Design review of a minibinder against RimM

The starting design, a 91-residue helical minibinder, laid its second and third helices across strands and neighbouring loops of the ribosome maturation factor RimM from Porphyromonas. All structures and binding effects described here were computed, and none is an experimental result.

Target sequence: MVNHIDNSQLVPYGNIRKTHGHKGNFVVTLENEALLELEPDFIFIEIDGIPVPFRVQEMSGTRDHLITAVSRVSSGEEAERLRGAKVYVLKSLYDEQVDLDNMEELSLYHLIGYSVIHSSGDQIGALSAIDESTANILLILETKEGEEIYVPFVEDWIIGLDHQKRLIELDCPLEILVLNEK

Starting binder sequence: MSEYLRYIIEEVRRVLEELRRRAKKFLSQQIAKMSVAFFDQILRRSTSEEEAEEFLENFLEFLIEYISRNFSDLMDVEELRRRLEEVKRRR

Backbone model:
């Protein structure tokens, strides 16, 4: 029931529970204990509905309570104004902490079934499988004719994702598509 | 609108353009899109000029550090940090 900022690249981290000391430190209660392993350079504190980034100067604690110091919050009065605020971190930080064999595979496997268009506008087909048998991950695309096209997974080549339409926009060299046609 | 607010709006805009120009990777493009959306929300929804200035300063610090960490081979990180310090000095 409130105006939302697009938080597709932010994940919940915790809430500011209370102030700590008189130098602007505060206690963040984490969403869960697994998040203790993250070491964010920035946290995003929701102020007036806007997730405002603050550089982390210090974080320490146990279990689900972290005593936190951030830039630009240097008095107890400033920290008190933040009481109860929601805190987020970048999704990319969360994703970096995962085992490469597990999380990157899971993310790509979620995309299986998506339609794939080339940046030129040509329909290529659908993502039908992921080949992880080597260190070079391959995207296996299936054309309307049922032919398989193998495209290396290169993050820079995925220029768009639309989860509502289940669509991937791929900007790979056309030579890769031609080599697979035979 | 205060002179400082106008100045920091333009500086954030410039750094956002640099991020967008550098953001060739999918993740970096998504961060660039998010960053443009946050910048726009700060301008549209801040309740005072003082609040907007504070949010833009925090946001500028984030942008510069993100660029410094992810594009250090392509950018003069020391120059970006000097720009941030100049913004702070003009306050």
């Amino acid at each position: 029931m409130v105006n939302h900022i697009d938080n597709s690249q932010l994940v919940p981290y915790g809430n500011i529970r209370k102030t700590h000391g008189h130098k602007g430190n505060f206690v963040v209660t984490l969403e869960n204990e697994a998040l203790l392993e993250l070491e964010p350079d920035f946290i995003f504190i929701e102020i007036d509905g806007i997730p405002v980034p603050f550089r982390v100067q210090e974080m320490s604690g146990t279990r689900d309570h972290l005593i936190t110091a951030v830039s630009r919050v240097s008095s107890g009065e400033e920290a008190e104004r933040l009481r109860g605020a929601k805190v987020y971190v970048l999704k990319s930080l969360y994703d970096e902490q995962v085992d490469l064999d597990n999380m990157e595979e899971l993310s790509l496997y979620h995309l299986i079934g998506y339609s794939v268009i080339h940046s030129s506008g040509d329909q290529i087909g659908a993502l039908s499988a992921i080949d992880e048998s080597t260190a070079n991950i391959l995207l296996i695309l299936e054309t309307k004719e049922g032919e398989e096209i193998y495209v290396p997974f290169v993050e820079d080549w995925i220029i768009g994702l639309d989860h509502q339409k289940r669509l991937i926009e791929l900007d790979c060299p056309l030579e890769i598509l031609v080599l697979n046609e035979k | 609108m205060s002179e400082y607010l106008r100045y920091i709006i333009e500086e954030v805009r410039r750094v956002l353009e640099e991020l967008r120009r550098r953001a060739k990777k999918f993740l970096s493009q998504q961060i660039a899109k998010m960053s443009v959306a946050f910048f726009d929300q700060i301008l549209r929804r801040s309740t005072s000029e003082e609040e907007a200035e504070e949010f833009l300063e925090n946001f500028l610090e984030f942008l510069i550090e993100y660029i410094s960490r992810n594009f250090s081979d392509l950018m003069d990180v020391e120059e970006l940090r000097r720009r941030l310090e100049e913004v702070k000095r003009r306050r």

The binder's F38, F55, F59 and F62 covered a hydrophobic patch that included RimM F42, F44, I47, I50, V52 and P53. Around it, polar binder residues faced RimM Q9, D41, D48, R55 and R72. Each variant changed the binder and was compared with the best design so far.

K24R and K25L replaced two loop lysines that had no lasting contact with RimM. This variant was predicted to bind more weakly than the start. Neither new residue engaged the target, and contacts gained elsewhere with RimM I50 and D48 did not explain the decline.

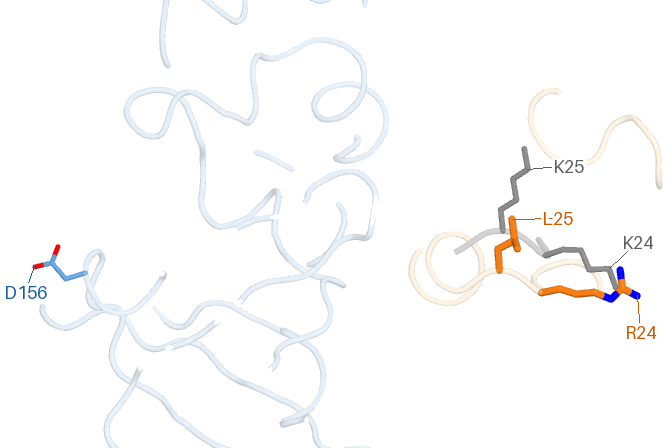
K24R and K25L near RimM D156, with old side chains in gray, new ones in orange and target residues in blue. The close-ups each come from a single predicted structure, whose polar contacts are dashed; the discussion ignores those that don't recur across predictions.

E57R and N58T altered helix 3, where E57 formed a salt bridge with RimM R72, and N58 lay against RimM V52 and F54 while hydrogen bonding to R72 and the P53 backbone. The modelled interface deteriorated sharply, leaving no reliable placement for the binder. Charge repulsion from RimM R72 and loss of the asparagine's hydrogen bonds may both have contributed.

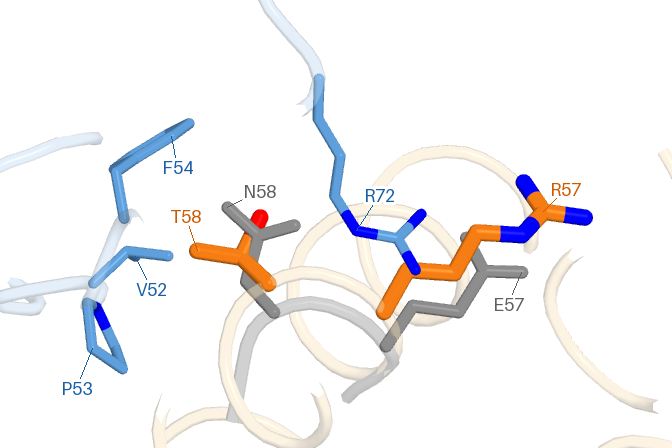
E57R and N58T laid onto the earlier pose, with RimM V52, P53, F54 and R72.

E57D and E65D shortened two acidic side chains, the first paired with RimM R72 and the second resting on RimM F42. The variant was expected to be a stronger binder, and both substitutions were carried forward. D57 only grazed R72, but D65 kept its F42 contact and added a salt bridge to RimM R55, a plausible source of the gain.

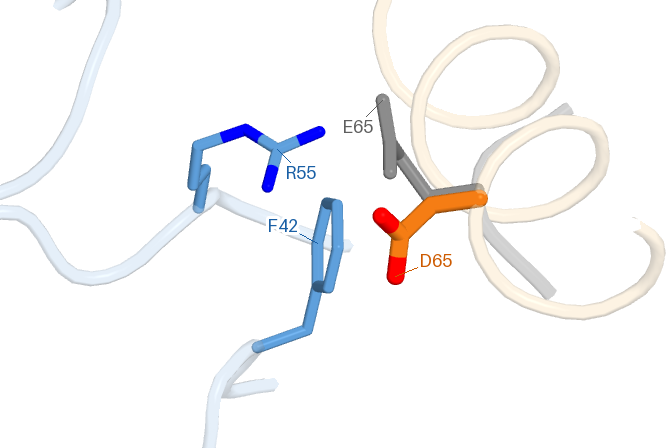
E65D with RimM F42 and R55.

S35A changed a helix 2 serine without a stable contact, and F55L removed a helix 3 ring that covered RimM I47, I50 and V52. Predicted binding was much weaker. A35 stayed clear of the target and L55 reached only V52, suggesting that leucine was too small to span this surface.

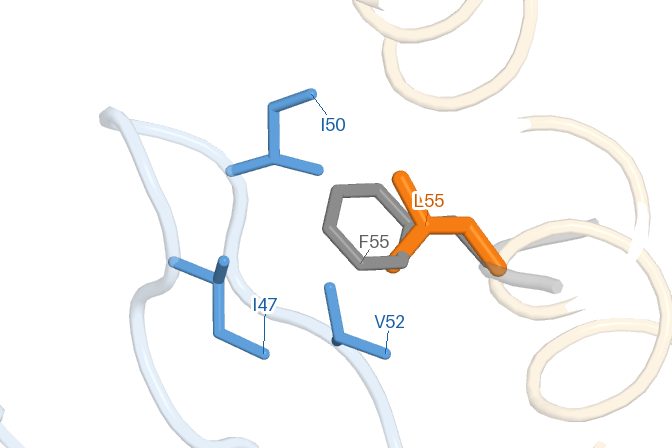
F55L with RimM I47, I50 and V52.

In the loop between helices 2 and 3, R45K replaced an arginine lying on RimM I50, and T47K a threonine with no regular partner. The modelled interface improved, making this the best design so far. K45 kept the I50 contact and hydrogen bonded to the backbone of RimM G49, while K47 formed a salt bridge with RimM D48. The flexible, positive lysines probably suited this acidic turn.

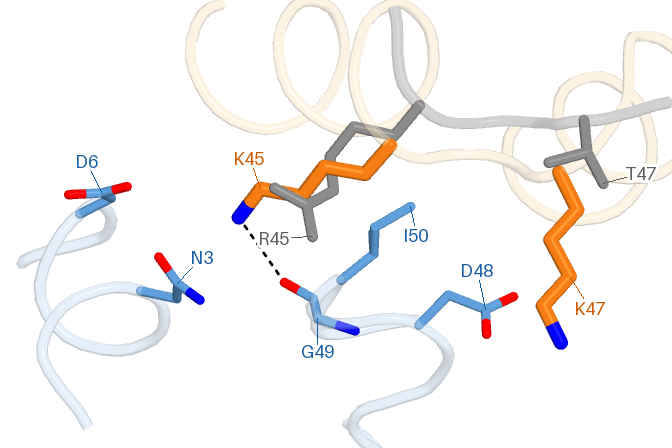
R45K and T47K with RimM D48, G49 and I50.

Q30H and F62M came next. Q30 had hydrogen bonded to RimM Q9, and F62 had sat among RimM F42, F44, P53 and L90. The result was expected to be a far weaker binder. H30 preserved the hydrogen bond, whereas M62 lost L90 and the binder shifted, perhaps because methionine could not replace the ring's broad, rigid face.

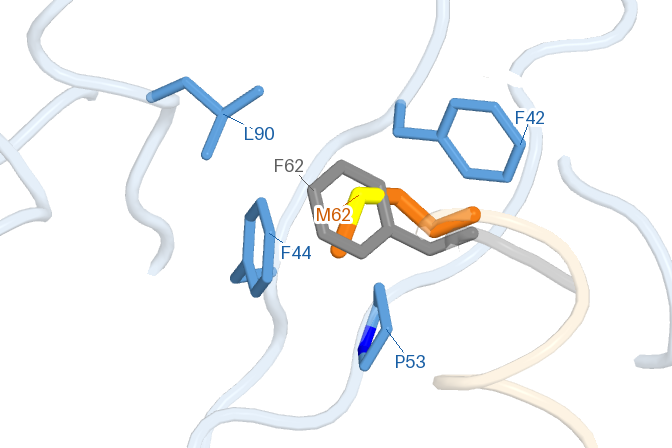
F62M with RimM F42, F44, P53 and L90.

M34R and F38A changed helix 2, where M34 touched RimM Q9, L10, F44 and L90, and F38 touched RimM I50 and P53. The variant was predicted to bind much more weakly. The binder moved, with R34 merely brushing RimM D6 and A38 making no lasting contact. Adding charge and removing bulk likely both worked against this largely nonpolar surface.

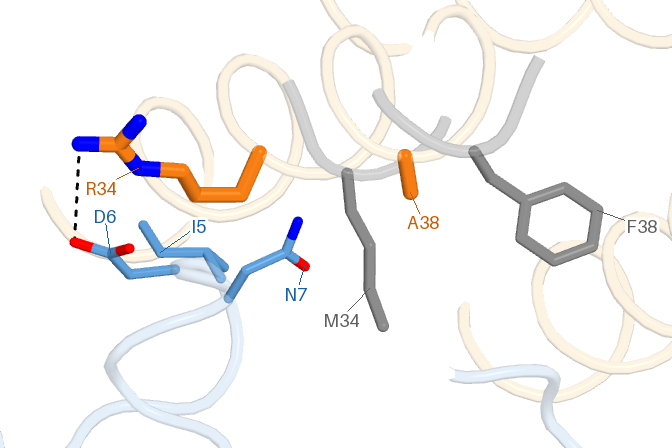
M34R and F38A with RimM I5, D6 and N7, the old binder laid onto the new pose.

F38L and F55L exchanged two rings for leucines, the first from beside RimM I50 and P53, the second from RimM I47, I50 and V52. The modelled interface deteriorated. L38 met RimM F44 and P51, and L55 retained I47 and V52. Neither covered I50, which, along with two lost hydrogen bonds to the target backbone, may account for the result.

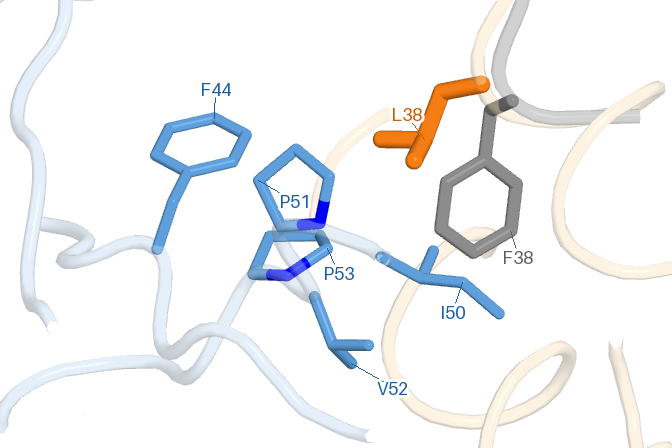
F38L with RimM F44, I50, P51, V52 and P53.

K47F and E51R both concerned RimM D48, which paired with the binder's K47 and lay close to its like-charged E51. This combination was expected to be a weaker binder. R51 took over the salt bridge and F47 leaned on RimM D48 and I50, but the binder's K45 lost its backbone hydrogen bond. The new contacts apparently did not make up for those disturbed nearby.

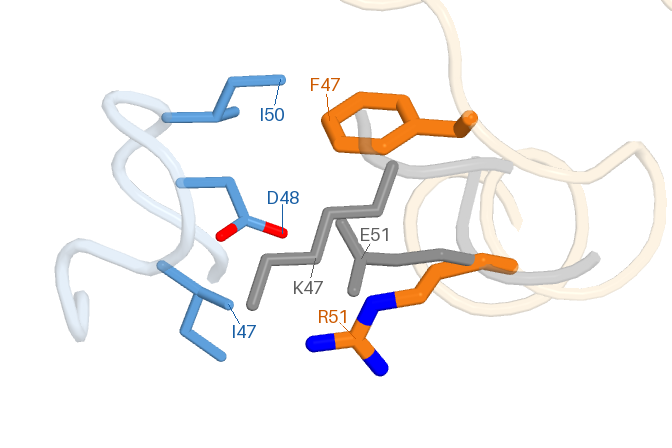
K47F and E51R with RimM I47, D48 and I50.

K45A trimmed the lysine that contacted RimM G49 and I50, while F62I replaced the ring among RimM F42, F44, P53 and L90. Predicted binding fell steeply, and no dependable bound arrangement emerged. Two separate anchors were probably weakened at once.

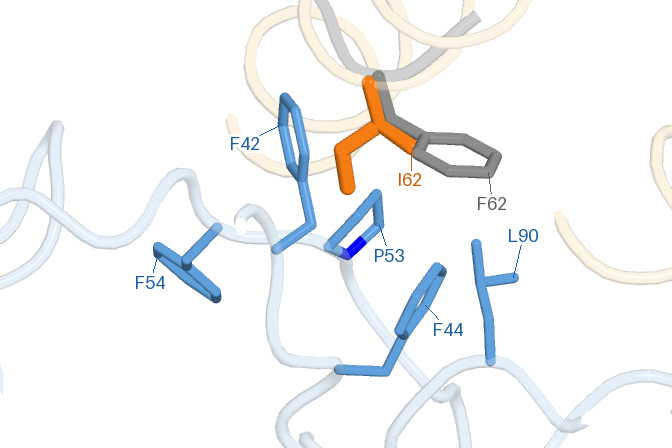
F62I laid onto the earlier pose, with RimM F42, F44, P53 and L90.

L27Q and F38I lay in helix 2, where L27 by then had no persistent contact and F38 rested on RimM I50 and P53. The variant was predicted to bind more tightly, and both substitutions were kept. Q27 hydrogen bonded to RimM Q9, and I38 settled against RimM F44 and P51. Either could have helped, although leucine at 38 had reached the same partners in a variant that fared worse.

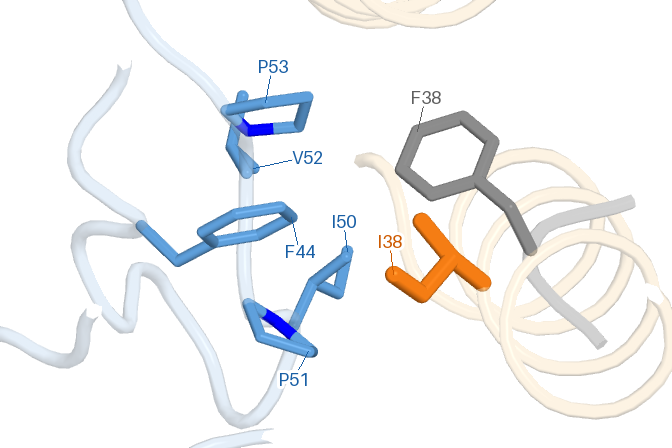
F38I with RimM F44, I50, P51, V52 and P53.

E61K reversed a charge that paired with RimM R72 beside F42, and F62M again replaced the ring on the hydrophobic patch. The modelled interface deteriorated severely, and the binder could not be placed with confidence. Lysine was plausibly repelled by RimM R55 and R72, compounding the loss of aromatic packing.

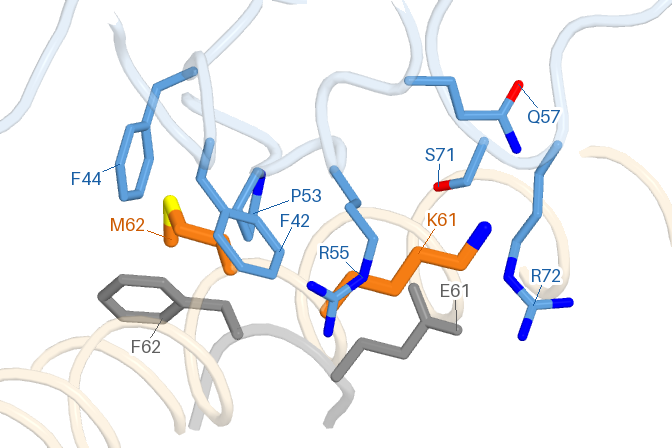
E61K and F62M laid onto the earlier pose, with RimM F42, F44, P53, R55 and R72.

Q41L, at a helix 2 position touching RimM I50, was combined with F55L, at the ring spanning RimM I47, I50 and V52. Weaker binding was predicted. L41 still touched I50, but L55 held only V52, so a more hydrophobic residue at 41 seemingly could not offset the missing ring.

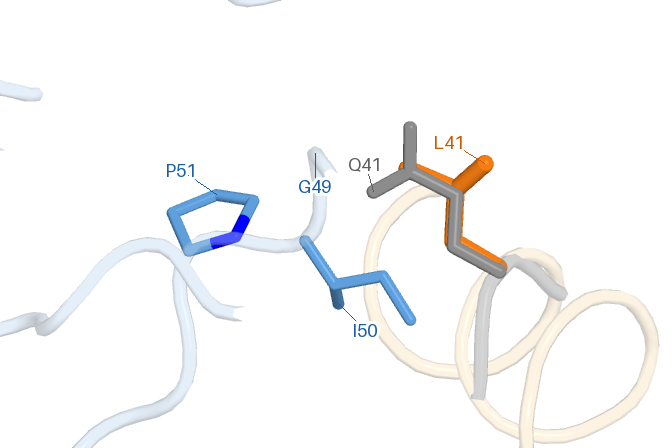
Q41L with RimM G49, I50 and P51.

M34L and S46I replaced a methionine lying on RimM Q9, L10 and F44 and a loop serine that skimmed RimM I50. The variant was expected to be a weaker binder. L34 lost F44, I46 found no partner, and the binder's Q27 lost its hydrogen bond. Methionine's longer reach may have mattered.

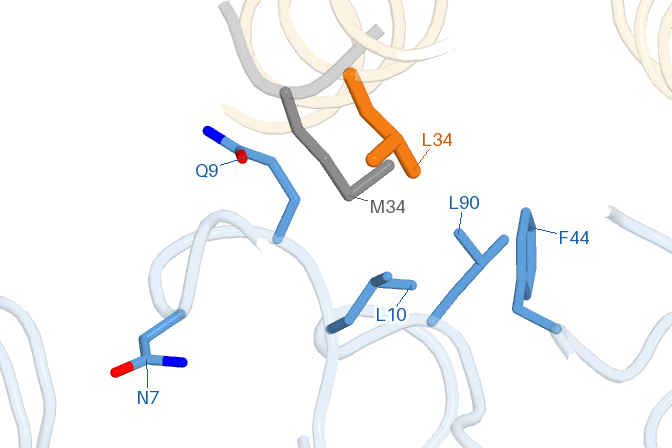
M34L with RimM Q9, L10, F44 and L90.

N58L and R69Y changed helix 3, where N58 now touched RimM F54 and R72 and hydrogen bonded to S71, and R69 paired with RimM D41. Predicted binding was essentially unchanged, and neither substitution was kept. L58 lay against RimM V52, F54 and R72, while Y69 made no stable contact. Added hydrophobic packing may have balanced the lost polar interactions.

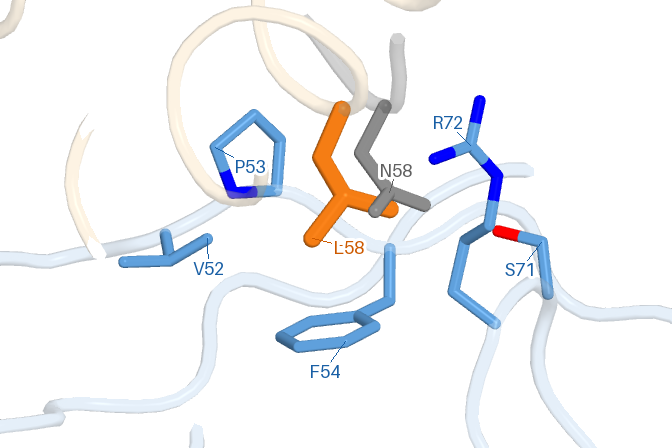
N58L with RimM V52, F54, S71 and R72.

K47R and D57Y replaced residues that by this stage formed salt bridges with RimM D48 and R72, respectively. The modelled interface was about as good as before, so the best design so far stood. R47 preserved its bridge and Y57 lay against R72, which also lost its pairing with the binder's E61. Packing against that arginine perhaps compensated for the lost attraction.

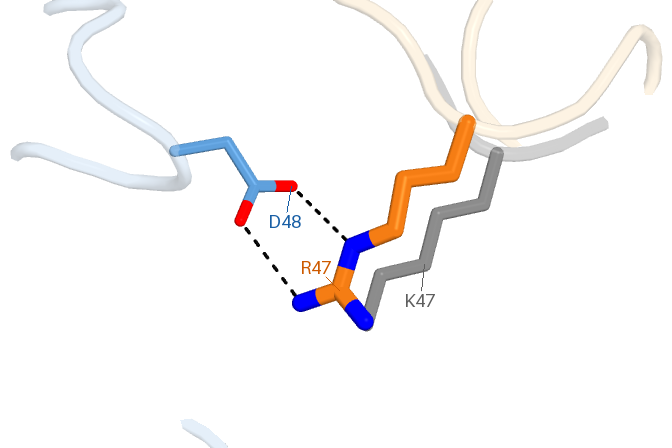
K47R with RimM D48.

E61V and F62L removed the acid paired with RimM R72 and the adjacent ring, both of which touched RimM F42. The variant was predicted to bind far more weakly. With no trustworthy pose, the cause could only be inferred, but two smaller aliphatic residues probably left the patch poorly covered.

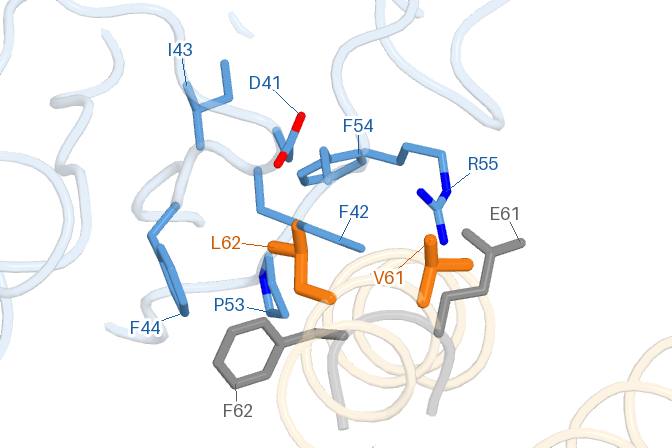
E61V and F62L laid onto the earlier pose, with RimM F42, F44, P53 and R55.

E51N neutralized the acid near RimM D48, and F55V shrank the residue covering RimM I47, I50 and V52. A much weaker binder was expected from this pair. N51 had no lasting contact and V55 reached only V52, so lost packing likely outweighed any relief from charge repulsion.

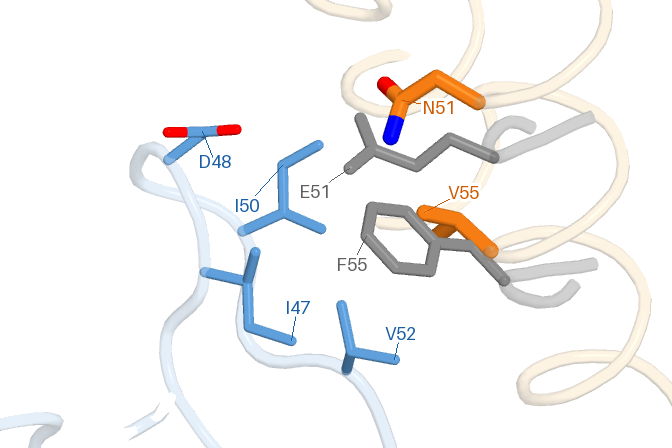
E51N and F55V with RimM I47, D48, I50 and V52.

The best design overall carried L27Q, F38I, R45K, T47K, E57D and E65D. It was predicted to bind far more tightly than the start, with a confidently modelled interface.

Final binder sequence: MSEYLRYIIEEVRRVLEELRRRAKKFQSQQIAKMSVAIFDQILRKSKSEEEAEEFLDNFLEFLIDYISRNFSDLMDVEELRRRLEEVKRRR

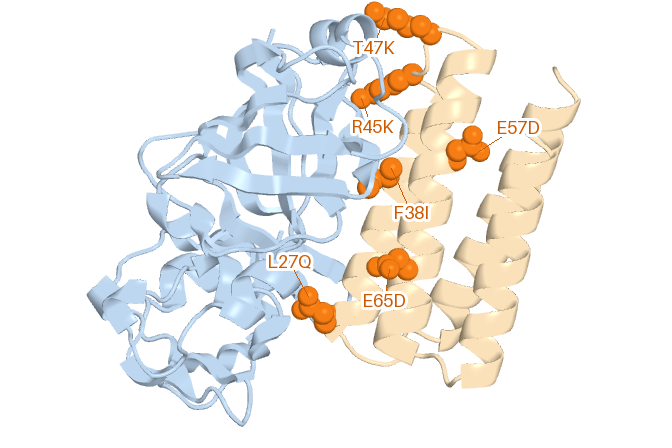
The final complex, with RimM in pale blue, the binder in pale orange and side chains that differ from the start as orange spheres.

Because substitutions came in pairs, preferences at single positions remain inferences. The predictions favored phenylalanine at binder positions 55, over RimM I47, I50 and V52, and 62, among RimM F42, F44, P53 and L90. Every variant that replaced either ring fared worse. On helix 2, they favored a long nonpolar residue at 34, a hydrophobic one at 38 that need not be aromatic, and a hydrogen-bonding partner for RimM Q9 at 27.

At the rim, the predictions favored lysines at binder positions 45 and 47 beside RimM D48 and G49, and acids at 61 and 65 facing RimM R72 and R55. Arginine was tolerated at 47, as were D57Y, N58L and R69Y. The changes to avoid were positive charge at 57 or 61, charge at 34 together with a small residue at 38, and above all the loss of the rings at 55 and 62.